# Shaping a minibinder against a bacterial cold shock protein

The target is the bacterial major cold shock protein: MFYRFTFRKIRFTILSKGNKYIMANGTVKWFNATKGFGFITSEDGQDLFAHFSSIQSDGFKSLDEDQKVEFDVEVGQRGPQAVNITKA

The starting binder is: SEIEKEIKKLKKEIIKEVKKLVKKYKKLLKKGMSPVEIGNKILDERDEMAEELERKMNKYLEKNPEKIERLIKFNNKLVSKVLEIVLKNQ

In silico complex, binder last:
Amino acid sequence: MFYRFTFRKIRFTILSKGNKYIMANGTVKWFNATKGFGFITSEDGQDLFAHFSSIQSDGFKSLDEDQKVEFDVEVGQRGPQAVNITKA
Amino acid sequence: SEIEKEIKKLKKEIIKEVKKLVKKYKKLLKKGMSPVEIGNKILDERDEMAEELERKMNKYLEKNPEKIERLIKFNNKLVSKVLEIVLKNQ
């Protein structure tokens, strides 16, 4: 269904309750532990920037490639980010 | 076939554009643009390129939806590699 492609901005606007969305699940695409950021792919195929400070962990805040995660999406001035990231 | 020749042509154009994006965003990163902004701009480029491919291939959509879907997946996979090249391996 090619016309079911949605622009990231359009899709997040539809789901918006102010500047925060609730997304269920995704998988870590990659994470650079030295720089403290990476990207997560949601189950609907959207890629989201993830900063280490948004990882909900008691220990070292890092993610592993292919790690299953739950998260919310927050849209800021620099675009969407994954927030409240928990390892599933 | 006509659709396969068009797909081959478009794949070459996608590869050329991806190389341009790598150069553009490596330069912007060195100039101090934030990784979150670069990442989101690269993903916007991916979506814009996918929309253009959909428009160019619209005449084939009714009878060849799966071939067009594969072309869009090819585009998205290649443009997403720009994220890795520019941001992951710096």

All structures and binding outcomes described here come from computation, and none is an experimental measurement.

## The outskirts of helix 3

The first candidate swaps binder Glu66 to Asp, at a helix 3 position with no steady target contact. It is a far poorer predicted binder than the starting design, which remains the template. No reliable pose emerges. The contacts do not explain this, though Asp generally suits helices less well than Glu.

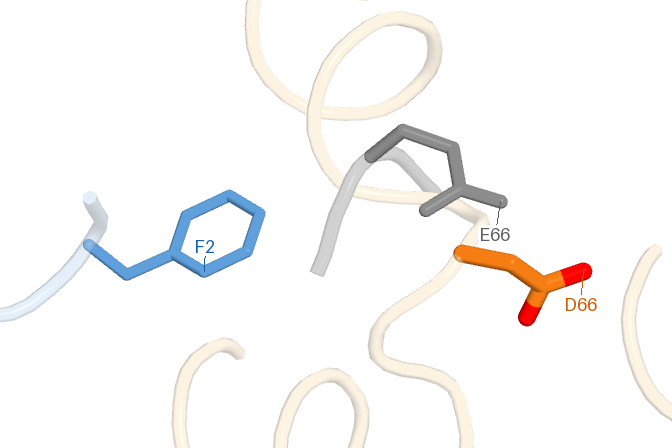
Glu66 to Asp, overlaid on the template's pose near target Phe2, with the old side chain gray, the new one orange and the target blue. Only one of the repeated predictions is pictured each time, with dashes for its possible hydrogen bonds; only those that persist from model to model count as bonds in the text.

Binder Leu78, also in helix 3 and without a lasting contact, is swapped to Ala. This gives a better predicted binder and becomes the template. Ala78 makes no steady contact either, but binder Glu54 now rests against target Phe5, so the smaller side chain may help indirectly, through how the helices settle.

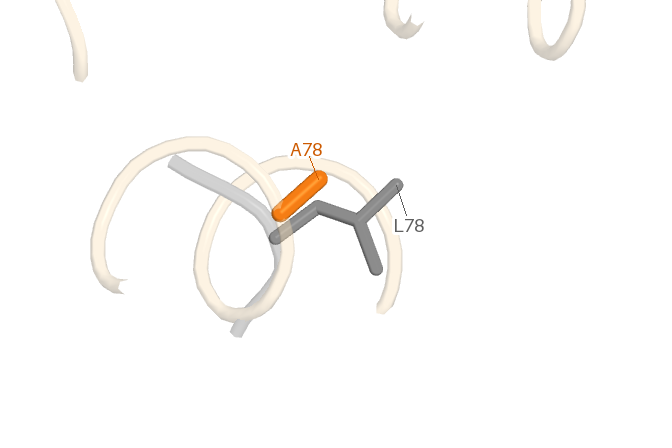
Leu78 to Ala, with no target residue near enough to draw.

## The aromatic face and its borders

The next candidate combines Val36 to Thr, Glu51 to Lys and Lys73 to Glu. In helix 2, Val36 lies against target Phe49, Arg78 and Gln81, while Glu51 grazes target Thr6; Lys73 has no steady partner. Predicted binding is much poorer, with no dependable pose. Thr may be too polar beside Phe49, but its effect is not isolated.

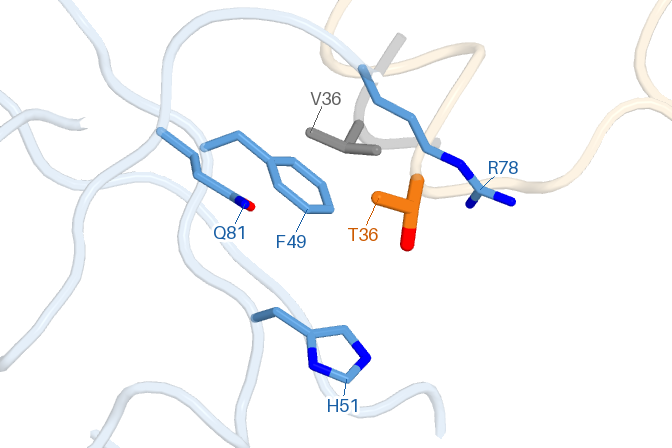
Val36 to Thr, with target Phe49, His51, Arg78 and Gln81.

Glu51 to Asn comes with two helix 3 swaps, Leu87 to Ile and Lys88 to Gln. Leu87 sits on target Trp30, Phe37 and Phe39, and Lys88 lies on Trp30 while making a backbone hydrogen bond to target Asn32. The result is a far poorer predicted binder that cannot be placed with confidence. Disturbed packing on the rings is plausible, though any of the swaps could contribute.

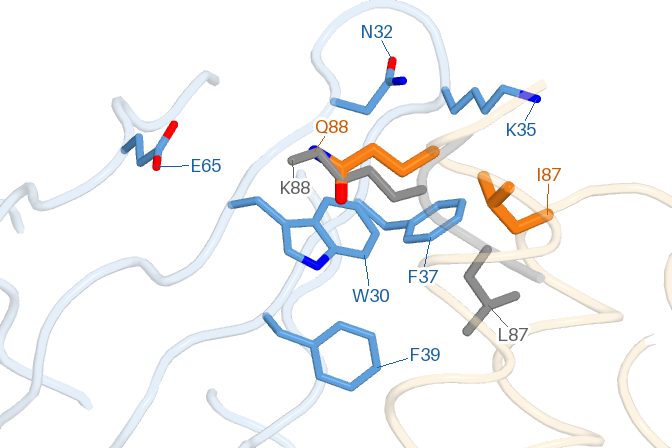
Leu87 to Ile and Lys88 to Gln, with target Trp30, Asn32, Phe37 and Phe39.

Binder Leu43, which presses on target Phe39 and Asp47 from helix 2, is swapped to Tyr. This candidate is also a much poorer predicted binder, and its pose is uncertain. The site probably suits a compact nonpolar side chain better than a long, rigid ring.

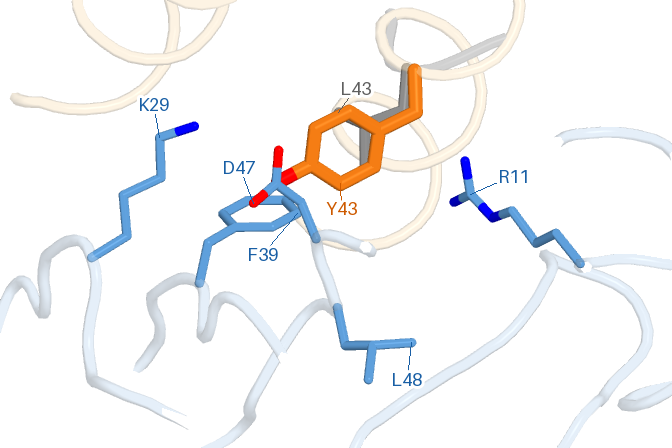
Leu43 to Tyr, overlaid on the template's pose near target Phe39 and Asp47.

Leu43 to Asp accompanies Asp44 to Tyr and Glu69 to Ile. In this template Asp44 holds no steady contact, and Glu69 leans on target Phe5. The trio makes a far poorer predicted binder, again without a credible pose. Asp43 would replace nonpolar packing with a negative charge beside target Asp47, a likely penalty but an unisolated one.

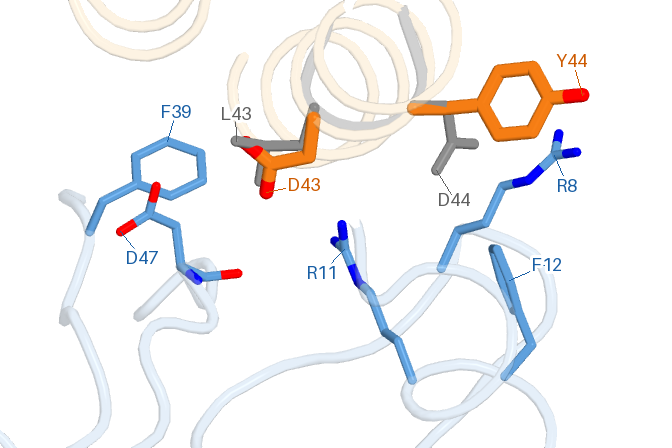
Leu43 to Asp and Asp44 to Tyr, overlaid on the template's pose near target Arg8, Phe39 and Asp47.

## Contacts along helix 2

Glu51 to Lys now appears alone, reversing the charge that brushes target Thr6. Predicted binding is far poorer. Lys51 finds no steady partner and the pose shifts: binder Asp47 leaves target Arg8, and binder Glu54 and Ile72 leave target Phe5. Acidity here may help hold the positively charged stretch around Arg8, which would fit the earlier Lys and Asn candidates too.

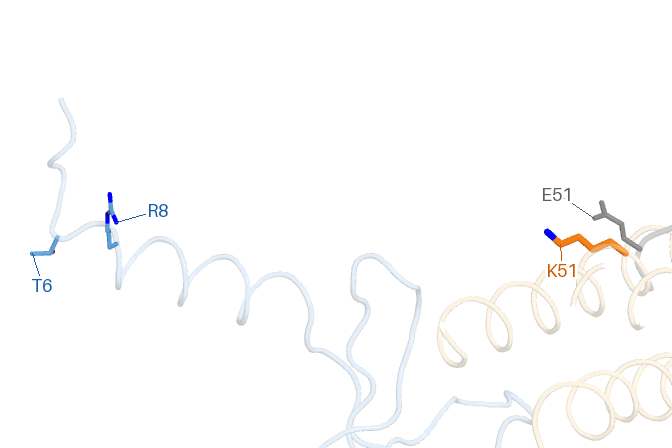
Glu51 to Lys, with target Thr6 and Arg8.

Another candidate carries Ser1 to Asp, Val36 to Glu and Arg46 to Tyr. Ser1 has no steady contact, Val36 adjoins target Phe49, and Arg46 forms a salt bridge with target Asp47 while lying near the like charge of target Lys29. It is a much poorer predicted binder, with no trustworthy pose. Losing the bridge or placing a charge against Phe49 could each be responsible.

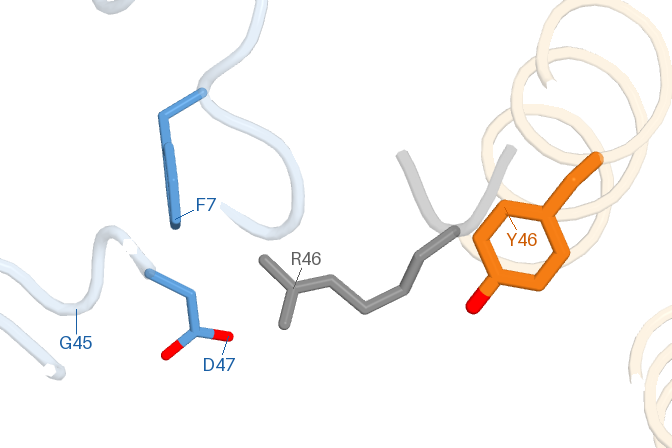
Arg46 to Tyr, overlaid on the template's pose near target Phe7, Gly45 and Asp47.

## Around target Lys29, Trp30 and Phe49

Binder Ser80, in helix 3, lightly touches target Lys29 and Asp47. Swapping Ser80 to Glu yields a poorer predicted binder. Glu80 forms a salt bridge with Lys29 but also approaches the negative Asp47, and in this template the repulsion may outweigh the attraction.

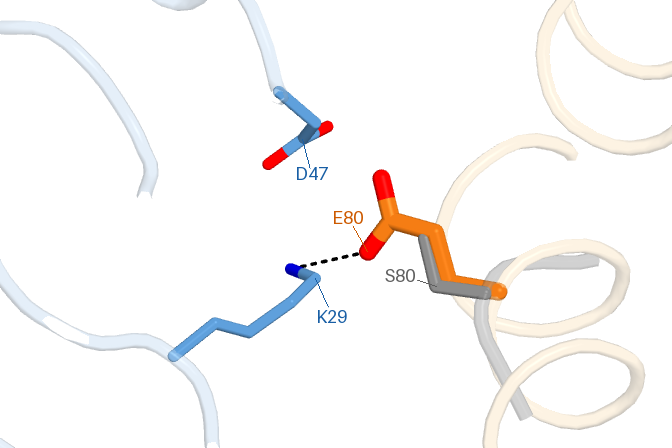
Ser80 to Glu, with target Lys29 and Asp47.

Leu87 to Met alters only the binder side chain seated on target Trp30, Phe37 and Phe39. This is a far poorer predicted binder, for which no convincing pose is found. Since Met is also nonpolar, as was Ile, the three rings seem to favor the particular shape of Leu.

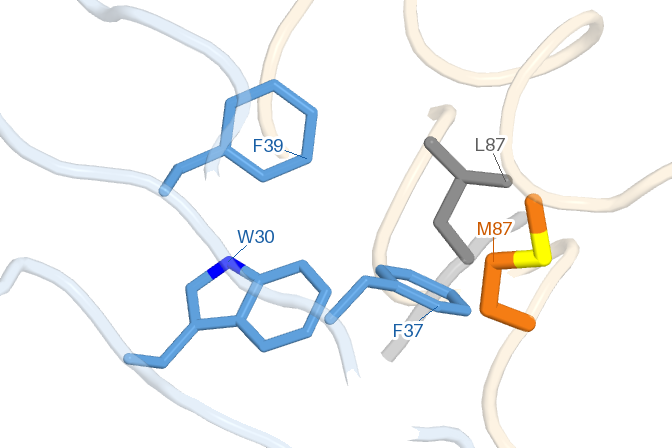
Leu87 to Met, with target Trp30, Phe37 and Phe39.

Val36 to Tyr enlarges the binder residue facing target Phe49, Arg78 and Gln81. The candidate is a better predicted binder and takes over as the template. Tyr36 keeps all three partners, reaches target Gly79 and hydrogen bonds to its backbone. Binder Glu37 gains a salt bridge with target Arg78, and binder Asn40 shifts its packing from target Pro80 to Arg78, while binder Pro35 leaves Phe49. Unlike Thr or Glu, Tyr offers a broad ring as well as a polar tip, which probably suits this junction of an aromatic surface and a loop.

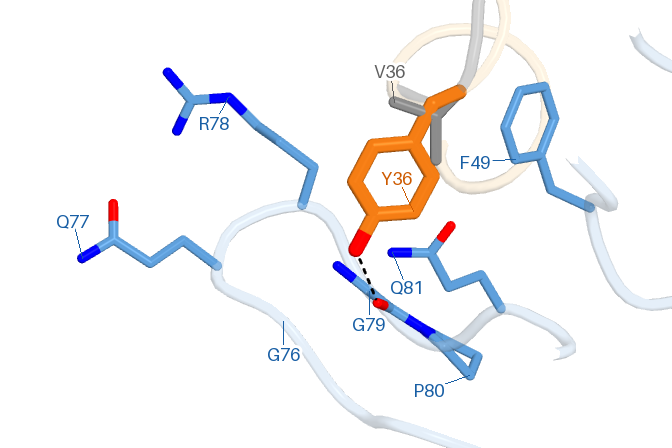
Val36 to Tyr, with target Phe49, Arg78, Gly79 and Gln81.

## The middle of helix 3

Ser80 to Asp puts a shorter acid where Ser skims target Lys29 and Asp47. Predicted binding is far poorer, and the pose is unresolved. As with Glu, an acid added alone may sit badly beside Asp47.

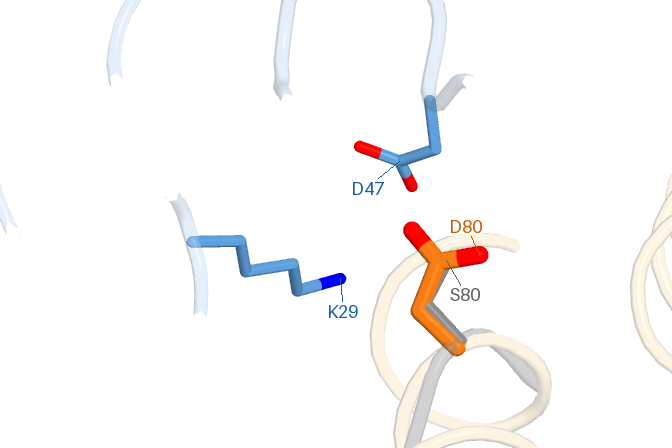
Ser80 to Asp, overlaid on the template's pose near target Lys29 and Asp47.

One helical turn away, binder Asn76 makes only glancing contact with target Phe5. Asn76 to Lys gives a much poorer predicted binder with no reliable placement. An unpartnered positive charge near target Lys29 is one possible cause.

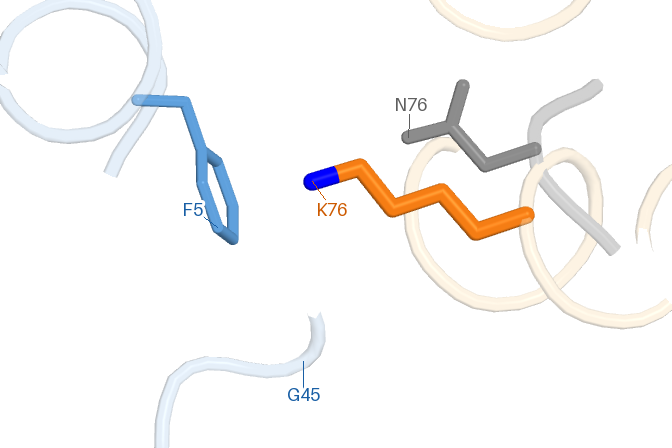
Asn76 to Lys, with target Phe5 and Gly45.

Asn76 to Lys and Ser80 to Asp are then combined with Met33 to Lys, at a binder loop position lacking steady contact. Together they make a better predicted binder, and all three enter the template. Asp80 bridges to target Lys29 while remaining near target Asp47, Lys76 lies close to Lys29, and Lys33 has no steady partner. Binder Ser34 gains a hydrogen bond to target Arg78, as binder Glu37 loses its salt bridge and Asn40 its packing there.

Lys76 and Asp80, each harmful alone, may balance one another's charges along the helix. Lys33 is never tested separately, however, so the credit belongs to the group.

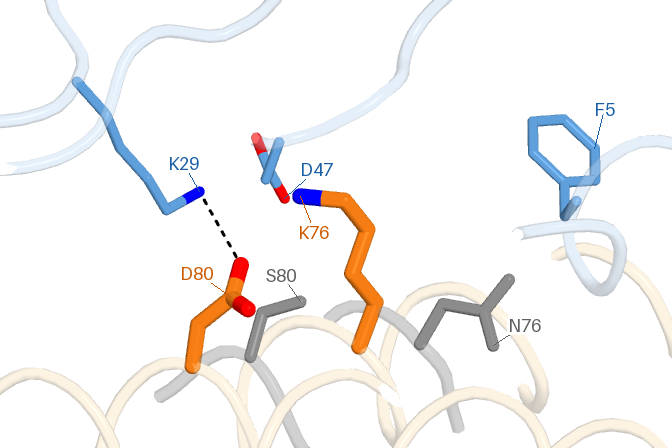
Ser80 to Asp and Asn76 to Lys, with target Phe5, Lys29 and Asp47.

## Helix 1 and the margins of helix 2

Binder Leu21, in helix 1 and without steady target contact, is swapped to Met. Predicted binding is essentially unchanged, and the template keeps Leu. Met21 also stays off the target. Binder Glu69 picks up target Met1 while binder Leu61 releases target Tyr3, apparently an even trade.

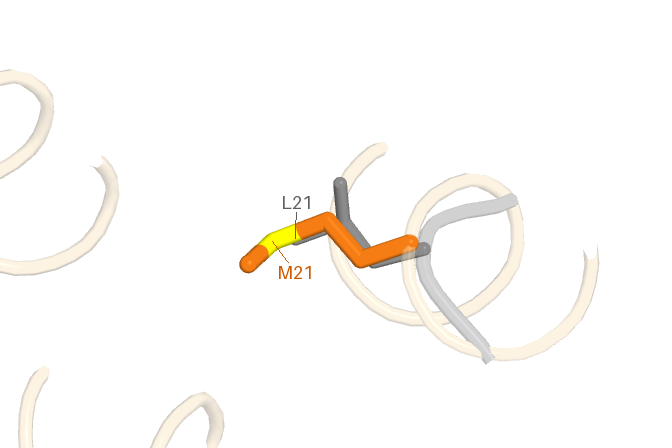
Leu21 to Met, with no target residue within drawing range.

Gly39 to Tyr, Ala50 to Thr and Pro65 to Trp all add bulk to the binder. Gly39 just reaches target Phe39, Ala50 grazes target Thr6, and Pro65 has no steady contact. The candidate is a far poorer predicted binder with no well-defined pose. Tyr39 may crowd the target's aromatic face, although the three effects cannot be separated.

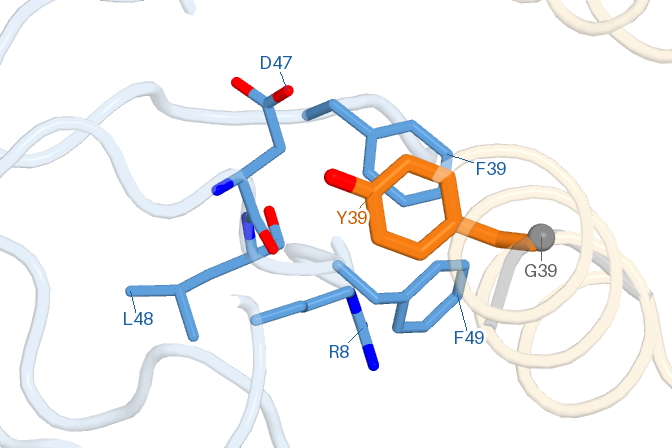
Gly39 to Tyr, overlaid on the template's pose near target Arg8, Phe39, Asp47 and Phe49.

## What the target favors

The best design carries Met33 to Lys, Val36 to Tyr, Asn76 to Lys, Leu78 to Ala and Ser80 to Asp. It is a far better predicted binder than the starting design, with a confidently modelled interface.

Its sequence is: SEIEKEIKKLKKEIIKEVKKLVKKYKKLLKKGKSPYEIGNKILDERDEMAEELERKMNKYLEKNPEKIERLIKFNKKAVDKVLEIVLKNQ

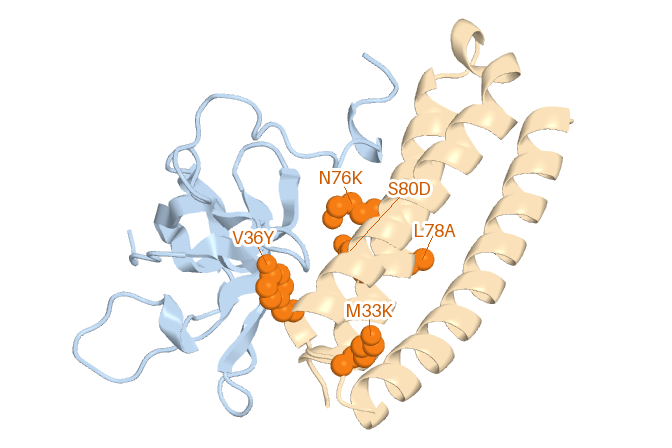
The final complex, with the target pale blue, the binder pale orange and side chains that differ from the start as orange spheres.

The predictions favor closely fitted nonpolar side chains on the target's aromatic face. Binder Leu87 covers Trp30, Phe37 and Phe39, Leu43 meets Phe39, and Pro35, Leu83 and Lys88 extend the packing. Binder position 36 has room for a ring, with Tyr reaching from target Phe49 to the Gly79 backbone.

Polar contacts surround this core in the model. Binder Ser34 and Asn40 hydrogen bond to the target's Arg78 loop, Asp44 pairs with target Arg8, and Arg46 with target Asp47. Away from the core, the predictions favor keeping binder Glu51 and Glu66 and using Ala at position 78.

They disfavor Tyr at binder position 43, Met at 87, a positive charge at 51, and a lone new charge at 76 or 80. Near target Lys29 and Asp47, a salt bridge alone is not enough: Asp80 is favored only in the company of Lys76 and Lys33.